Researcher: What surface does this nanobody cover? Its target is a DUF2489 domain-containing protein from Chloroflexota.

Target: MTDHILKEIEKIGGWAEELIHKTQDMQQDDAQQVYAAAEELYHVWQTILNTEQLTPDEAIQAMKELRRPLNTISGFTHPHVVSQYENIPDDIQKLYQRIQSSSARLVNEMMDALGI

Starting binder: QVQLVETGGGLVQAGGSLRLSCAASGNISSSSPMGWFRQAPGKQRELVAAISIFQIARYADSVKGRFTISRDNTKGSVYLQMNSLKPEDTAVYYCAALTLRGPNYEALYWGRGTQVTVSS

Folding the sequences together gives this model.
């Protein structure tokens, strides 16, 4: 299976896992939240892929379930939040930028895939 | 109720290969990191390889380049391909469902184990 949305979720999860390994204290706790949200997002999207045709109401409900983990990912990786951490190395800053960029694209891609 | 069942162990000559499989009940293999541990007689159980649901694999230094962990989220199965086996790889190998706590994996559930014996 080569679903590009699942692949993008995998990238976000991998980058969050990298953050957990490279950070400490509150920053690491926040990265754990992003990682857990990526796991939730993966599970929900995989369930959608394994579901035969969704009704319009089911597509709307599916997007509601996706929104919670997407909001967590974008919230913890938002530039205003990330700027509150002290002394962020360049490689860590790039991880946050990649996660935020990917999560923003995912919202539109998921809505397009669900036909809403 | 979580159940993990390992298969594929046995006796093999040094330099040989084995492929271990772990069947997990429900969607555990698709919903959590998974790993393989081993325990040789008189030694502590050690992590051999782990794989996140995002397909990120990590290995003990002693097995890098020889062992490959993989997962099939469709079947709910996790595999350990062991190549270029050495007598020091002799151990009981355990499949485990993991959680990532900070930078470390912690086992939540264990399989019963499968014996791997590598003869010289």
């Amino acid at each position: 299976m080569t679903d590009h949305i699942l692949k993008e979720i995998e990238k976000i999860g991998g980058w969050a896992e990298e953050l957990i390994h490279k950070t400490q204290d509150m920053q690491q706790d926040d990265a754990q939240q992003v990682y857990a949200a990526a796991e939730e997002l993966y599970h929900v999207w995989q369930t959608i892929l394994n579901t035969e045709q969704l009704t319009p109401d089911e597509a709307i409900q599916a997007m509601k379930e996706l929104r919670r983990p997407l909001n967590t990912i974008s919230g913890f990786t938002h530039p205003h939040v990330v700027s509150q951490y002290e002394n962020i190395p360049d490689d860590i800053q790039k991880l946050y930028q990649r996660i935020q960029s990917s999560s923003a694209r995912l919202v539109n891609e998921m809505m397009d895939a669900l036909g809403i | 109720q979580v159940q993990l069942v390992e298969t594929g162990g046995g006796l093999v000559q040094a330099g040989g290969s084995l492929r271990l499989s772990c069947a997990a009940s429900g969607n555990i293999s698709s919903s959590s990191p998974m790993g393989w541990f081993r325990q040789a007689p008189g030694k502590q159980r050690e992590l051999v390889a782990a794989i996140s649901i995002f397909q990120i694999a990590r290995y003990a230094d002693s097995v890098k380049g020889r062992f490959t962990i993989s997962r099939d989220n469709t079947k709910g199965s996790v595999y350990l391909q062991m190549n270029s086996l050495k007598p020091e790889d002799t151990a009981v190998y355990y499949c485990a469902a993991l959680t990532l706590r900070g930078p470390n994996y912690e086992a939540l559930y264990w399989g019963r184990g499968t014996q791997v014996t590598v003869s010289s």

Modeller: It covers a helical face where the target's small G13, G14 and A38 lie among the aromatic Y35 and Y42 and the acidic E10, E17 and E39. The binder's CDR2 and CDR3 loops make most of the contacts. Numbering is sequential along each chain, with no antibody scheme. All structures and outcomes here are computed predictions, with no lab measurement behind them.

Researcher: Is F54A+R101T deleterious to binding of the target?

Modeller: Yes, it is predicted to be deleterious. In CDR2, F54 lies against target E10, G13, Y35, A38, E39 and Y42, while R101 in CDR3 only grazes target Q32. The mutant has no reliable pose. Losing the ring is the likelier cause, though the changes come together. The starting design remains our reference.

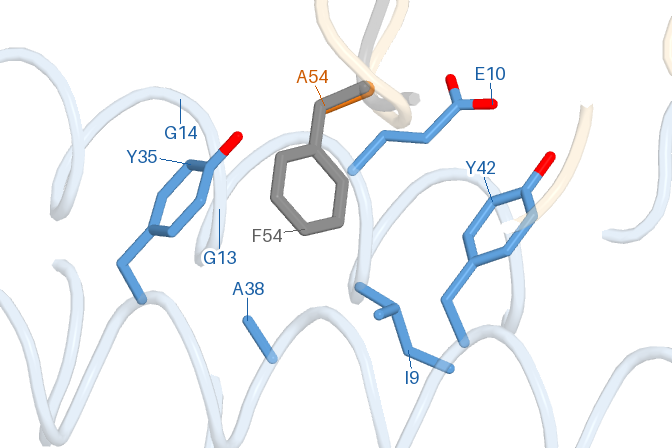
F54A laid onto the earlier pose, with the old side chain gray, the new one orange, and target residues including G13, Y35 and Y42 blue. Here and below, any dashes link polar atoms that lie close in one sampled model; the discussion ignores those that don't recur across predictions.

Researcher: Is I56V an upgrade over the reference for binding?

Modeller: Yes, it's a predicted upgrade. I56 in CDR2 rests on target G14 and E17, whereas valine, one carbon smaller, keeps only the E17 contact. It may fit more easily, but the contacts don't explain the gain. This mutant becomes the reference.

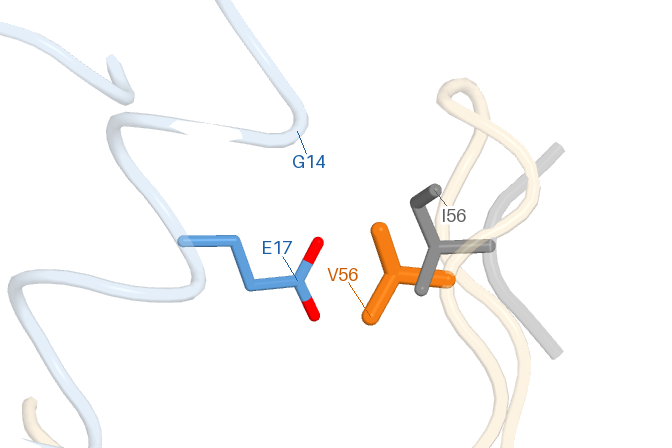
I56V beside target G14 and E17.

Researcher: Is P33A+I53L+F54I+G102E predicted to bind more strongly?

Modeller: No, it is predicted to bind far more weakly. In the reference, P33 in CDR1 brushes target Y35 and E39, I53 joins F54 against target E39 and Y42, and the backbone of G102 in CDR3 hydrogen-bonds to target Q32. The mutant cannot be placed with confidence. Losing both a flat ring and a flexible glycine could unsettle both main loops.

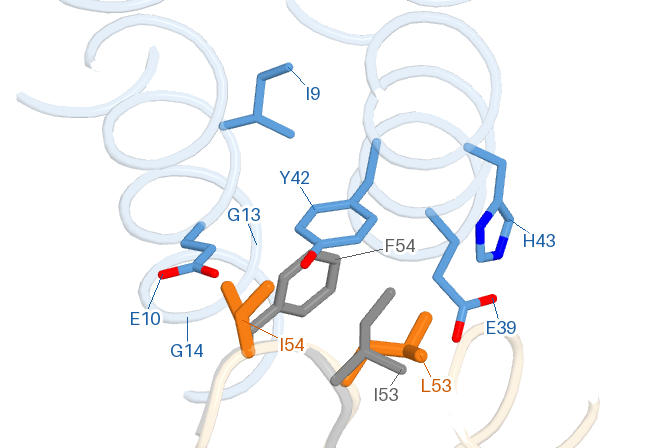
F54I and I53L laid onto the earlier pose, near target G13, E39 and Y42.

Researcher: Should I expect L100G to boost binding?

Modeller: No, expect a steep decline. L100 in CDR3 nestles against target E17 and Y35, and its backbone hydrogen-bonds to target Q32. With glycine, no dependable pose emerges. This lone change suggests that leucine is an anchor, burying nonpolar surface and perhaps steadying the loop.

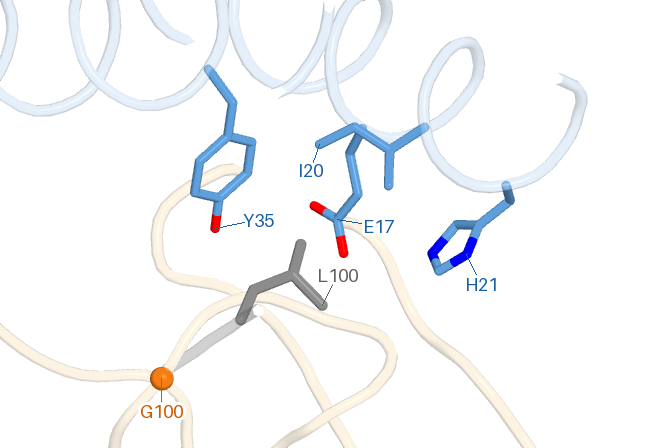
L100G with target E17, I20, H21 and Y35.

Researcher: What is the expected affinity change for R58Y+L100Q?

Modeller: A large predicted decrease. R58 in CDR2 normally leans on target H21, and L100 on target E17 and Y35, but the mutant's placement is uncertain. Glutamine puts a polar amide where hydrocarbon sat, a plausible penalty, although R58Y may contribute.

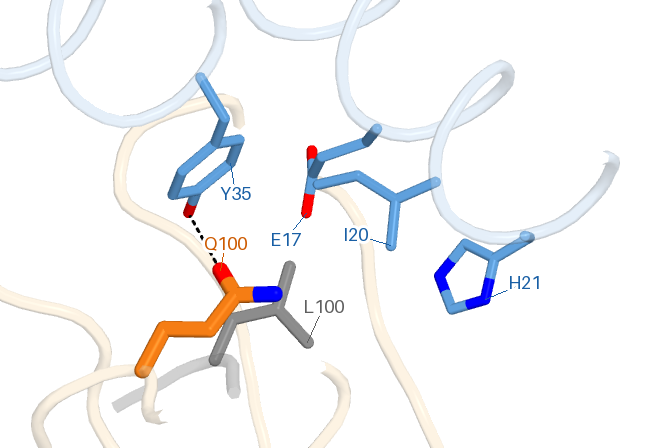
L100Q with target E17, I20, H21 and Y35.

Researcher: Does S52N+P103L give better affinity than the reference has?

Modeller: No, much poorer predicted affinity. S52 in CDR2 hydrogen-bonds to target E17, and P103 in CDR3 skims target I20, H21 and Q28. There is no trustworthy pose for the mutant. Asparagine may be too long for serine's bond, and leucine may crowd the target or reshape the loop.

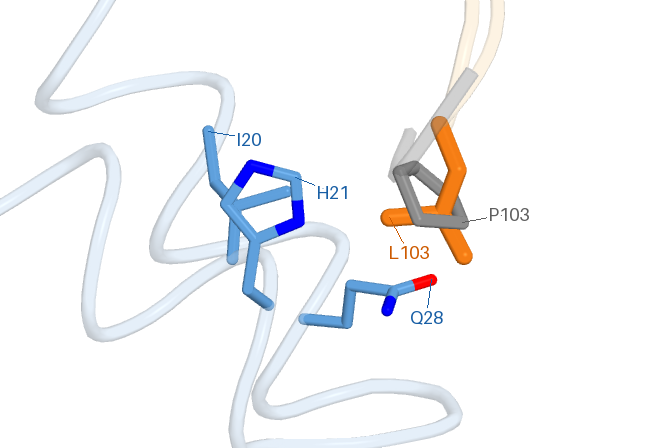
P103L near target I20, H21 and Q28.

Researcher: Is S32N+P33V deleterious to binding?

Modeller: No, it is predicted to be advantageous. The binder's S32 in CDR1 has no stable contact, but asparagine lies against target E39 and hydrogen-bonds to both E39 and H43. V33 grazes target Y35, as proline does. Elsewhere, V56 picks up target G14, while the binder's Y105 loses its hydrogen bond to target E17. The amide's longer reach probably helps, though valine's part cannot be separated. Both changes enter the reference.

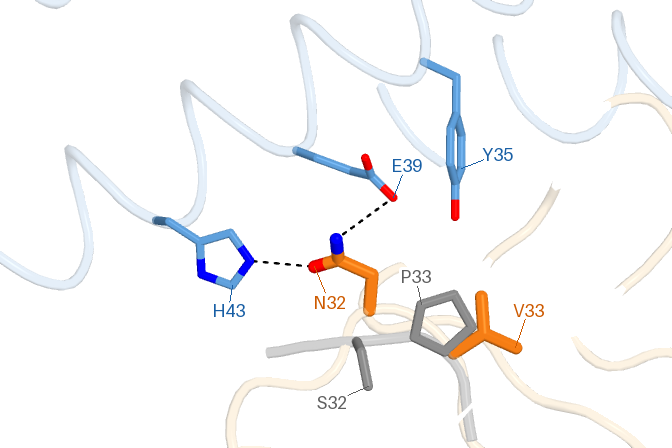
S32N and P33V with target Y35, E39 and H43.

Researcher: Is N32S+S52N+V56T+T99K an upgrade over the reference?

Modeller: No, it's a predicted downgrade. Serine at binder position 32 gives up the bonds to target E39 and H43, N52 loses the bond to target E17, and T56 only brushes target G14 and E17. Position 99 in CDR3 has no lasting contact either way. L100 also slips off target E17. These losses apparently outweigh the gains: I53 meets target E39, and R58 forms a salt bridge with target E17 and a hydrogen bond to H21.

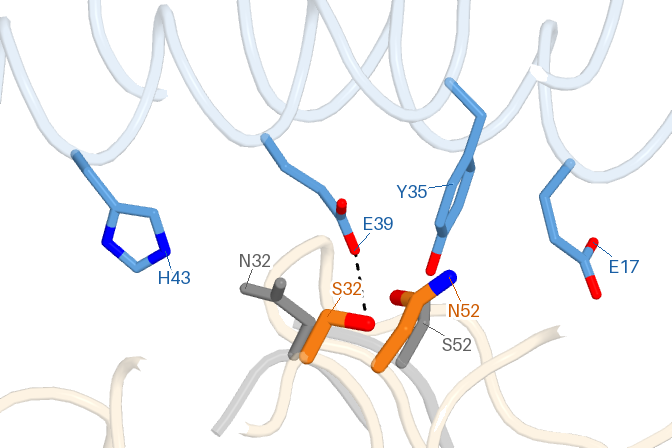
N32S and S52N with target E17, Y35, E39 and H43.

Researcher: Is E106I+A107V predicted to bind more strongly?

Modeller: No, its modelled binding is comparable. Neither CDR3 position engages the target steadily before or after, so the added hydrophobic bulk presumably has nothing to bury against. These changes are not carried forward.

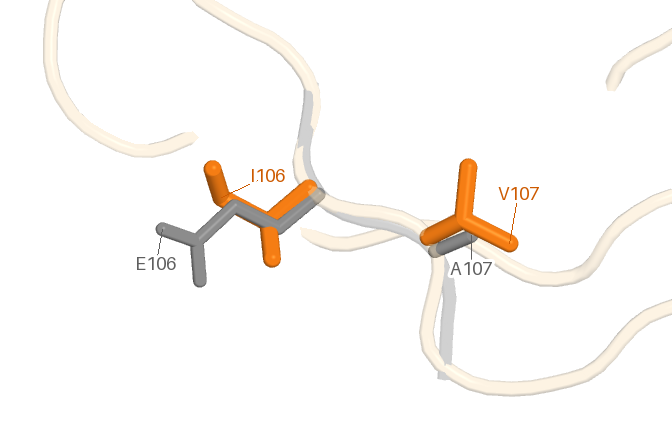
E106I and A107V, with no target residue close enough to draw.

Researcher: Should I expect S30L+N32R+R58K+Y105S to boost binding?

Modeller: No, expect a sharp decline. In the reference, S30 in CDR1 lightly touches target H43, N32 bonds to target E39 and H43, R58 rests on target H21, and Y105 skirts target E17 and H21. The mutant finds no convincing pose. Arginine might seem suited to target E39, yet it could overshoot the spot that asparagine fits. Any of the four changes may share the blame.

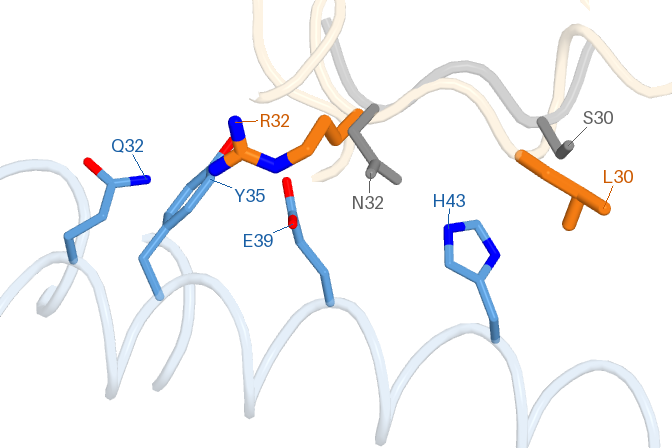
N32R and S30L laid onto the earlier pose, near target Q32, Y35, E39 and H43.

Researcher: What is the expected affinity change for V33I+F54Q?

Modeller: A large computed decrease. V33 makes only glancing contact with target Y35, whereas F54 fills the space over target G13 and A38, beside Y35 and Y42. Without a reliable mutant pose, I can only infer that flexible, polar glutamine replaces the ring poorly, with V33I's share unknown.

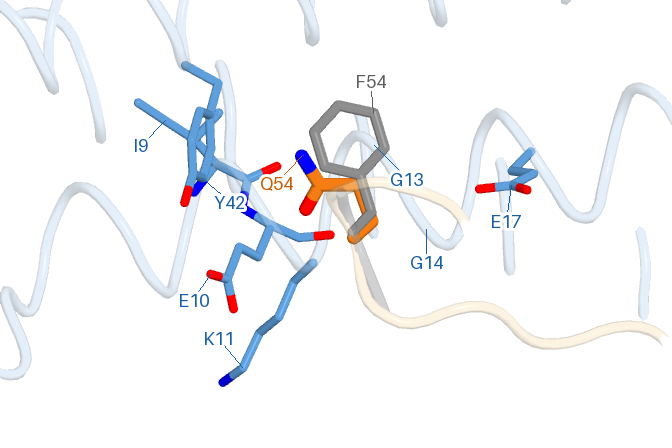
F54Q laid onto the earlier pose, near target E10, G13, G14 and Y42.

Researcher: Does L100I+G102S give better affinity than the reference has?

Modeller: No, far poorer modelled affinity. Isoleucine keeps leucine's contacts with target E17, I20 and Y35, and S102 touches and hydrogen-bonds to target Q28. However, both positions lose their backbone bonds to target Q32. Branching nearer the backbone, or giving glycine a side chain, may distort the loop, which suggests that hydrophobic contact alone is not enough.

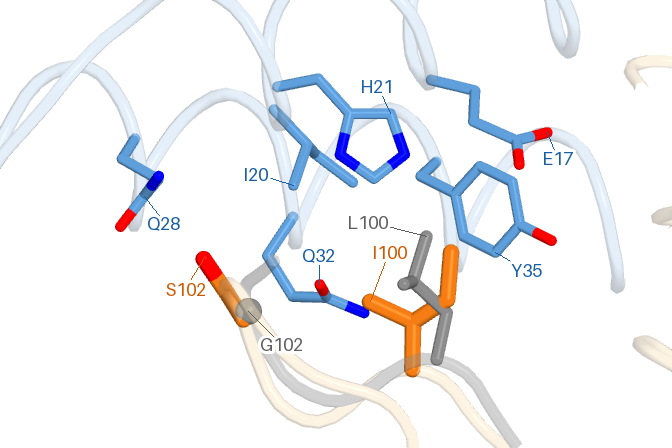
L100I and G102S with target E17, I20, Q28, Q32 and Y35.

Researcher: Is L100D deleterious to binding?

Modeller: Yes, it is predicted to be severely deleterious. Aspartate puts a negative charge where leucine meets target I20, Y35 and the acidic E17, and the mutant has no credible placement. Charge repulsion could compound the loss of nonpolar contact.

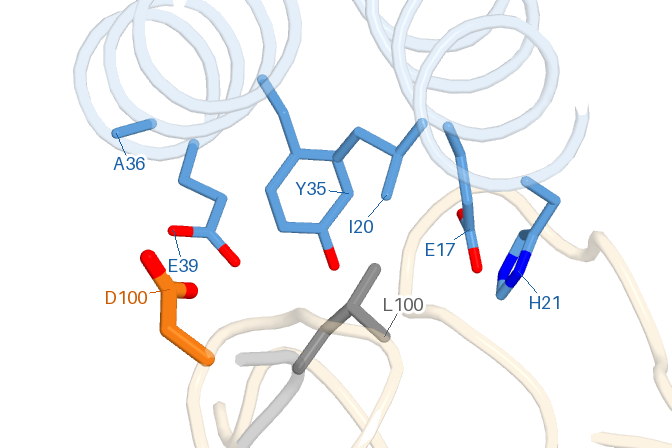
L100D laid onto the earlier pose, near target E17, I20, Y35 and E39.

Researcher: Is F54W+V56N+R58Y+G102W an upgrade over the reference?

Modeller: No, it's a major predicted downgrade. The changes affect F54's broad contact patch, V56 on target G14 and E17, R58 on target H21, and G102's bond to target Q32. The new contacts are uncertain. Tryptophan may be too bulky at either site, but no single cause is isolated.

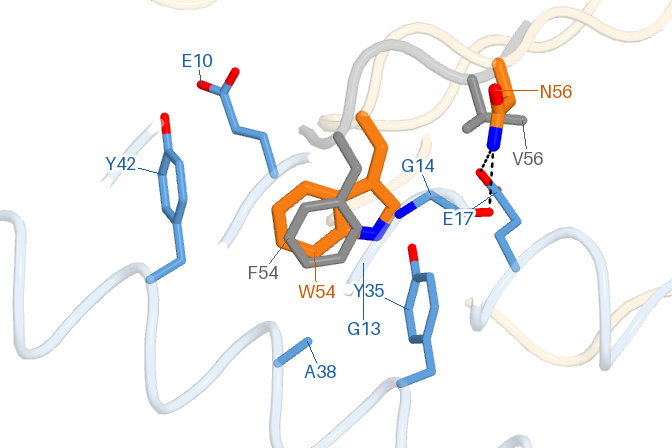
F54W and V56N with target G13, G14, E17, Y35 and Y42.

Researcher: Is I53T+R58T+R101Q+P103N predicted to bind more strongly?

Modeller: No, much weaker binding is predicted. T53 keeps the contact with target Y42 and adds packing and a hydrogen bond to target E39. N103 bonds to target H21, which L100 now also touches. But T58 leaves target H21, Q101 loses the faint contact with target Q32, and the binder's N32 loses its bonds to target E39 and H43. New polar contacts apparently fail to repay those displaced.

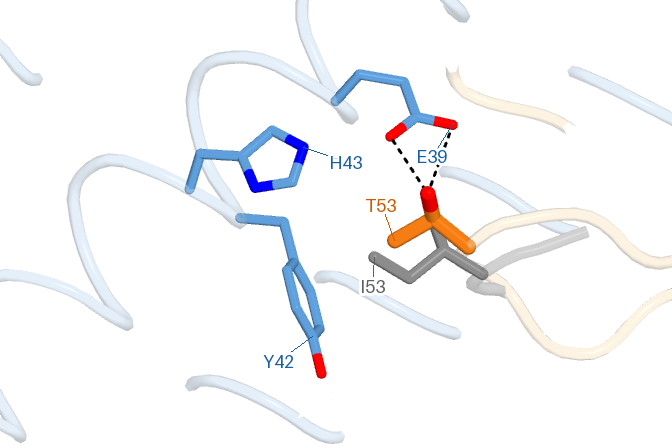
I53T with target E39, Y42 and H43.

Researcher: Should I expect F54L+R58N to boost binding?

Modeller: No, expect a large drop. Leucine stays hydrophobic but lacks the flat face that F54 spreads between target G13, Y35 and Y42, and asparagine may not reach target H21 as R58 does. Both reasons are inferences, since the mutant's pose is unresolved.

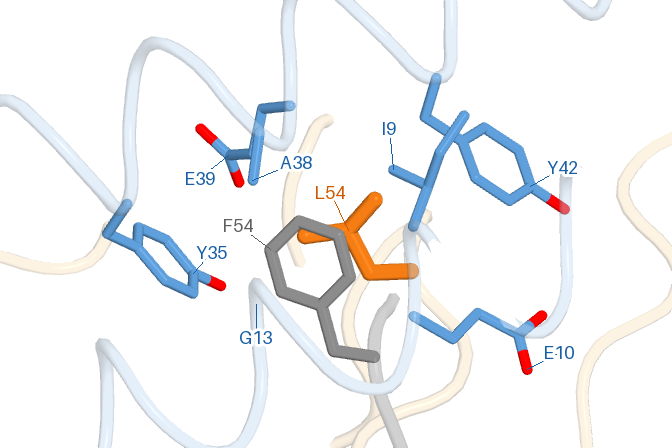
F54L with target E10, G13, Y35, A38, E39 and Y42.

Researcher: What is the expected affinity change for S29F+S31I+P103G+L108D?

Modeller: A predicted increase. Neither CDR1 serine has a steady contact, but F29 now hydrogen-bonds to target H43 through its backbone, and I31 grazes the same histidine. G103 skims target I20, H21 and Q28 as proline does, position 108 in CDR3 remains unengaged, and V56 loses target G14. A better loop shape may be responsible, though no one change earns the credit. All four join the reference.

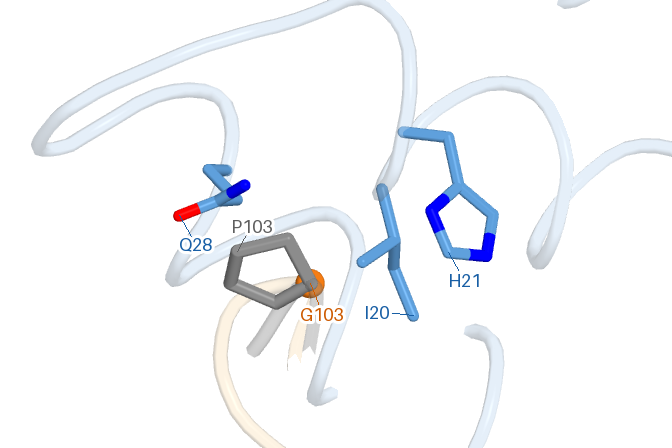
P103G near target I20, H21 and Q28.

Researcher: Does F29L+S52N+G102A+Y105I give better affinity than the reference has?

Modeller: No, much poorer affinity is predicted. In the reference, F29, S52 and G102 hydrogen-bond to target H43, E17 and Q32 respectively, while Y105 just reaches target E17 and H21. The mutant cannot be positioned reliably. Extra bulk at binder positions 52 and 102 is a reasonable suspect, as every mutant enlarging either fares worse, though always alongside other changes.

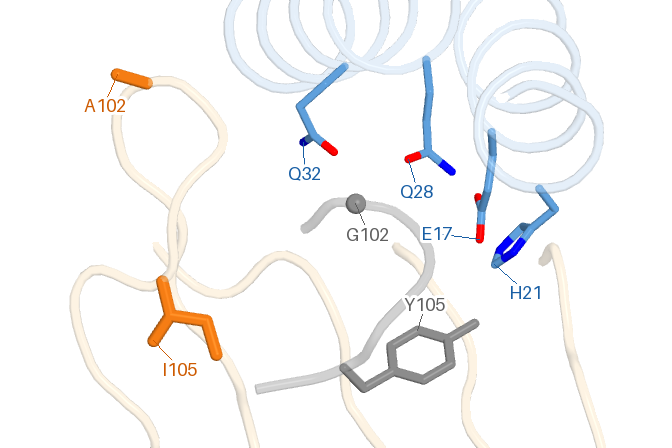
Y105I and G102A laid onto the earlier pose, near target E17, H21, Q28 and Q32.

Researcher: Which design comes out best overall?

Modeller: The one carrying S29F+S31I+S32N+P33V+I56V+P103G+L108D. It is predicted to bind far better than the start, with moderate confidence in its modelled interface.

Final binder: QVQLVETGGGLVQAGGSLRLSCAASGNIFSINVMGWFRQAPGKQRELVAAISIFQVARYADSVKGRFTISRDNTKGSVYLQMNSLKPEDTAVYYCAALTLRGGNYEADYWGRGTQVTVSS

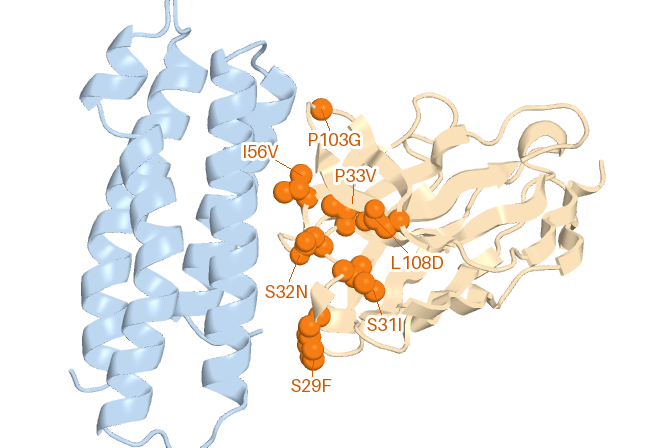
The whole final complex, with the target pale blue, the binder pale orange, and side chains that differ from the start as orange spheres.

Researcher: What does this target want from a binder?

Modeller: The predictions favor two hydrophobic anchors: phenylalanine at binder position 54, over target G13 and A38 and beside Y35 and Y42, and leucine at 100, against target E17, I20 and Y35. Only the leucine's importance is supported by single changes. Nearby, they favor I53 on target Y42, which the framework's N73 also hydrogen-bonds, and valine over isoleucine at binder position 56.

Around that core, they favor well-placed hydrogen bonds: the binder's small S52 to target E17, its N32 amide and F29 backbone to target H43, and its L100 and G102 backbone to target Q32. R58 is best kept on target H21, although it is never changed alone.

They argue against shrinking the anchors or making them polar, enlarging binder positions 52 or 102, and assuming that a similar hydrophobic side chain will serve at either anchor. The predicted room for improvement lies at the rim, particularly where CDR1 approaches target E39 and H43.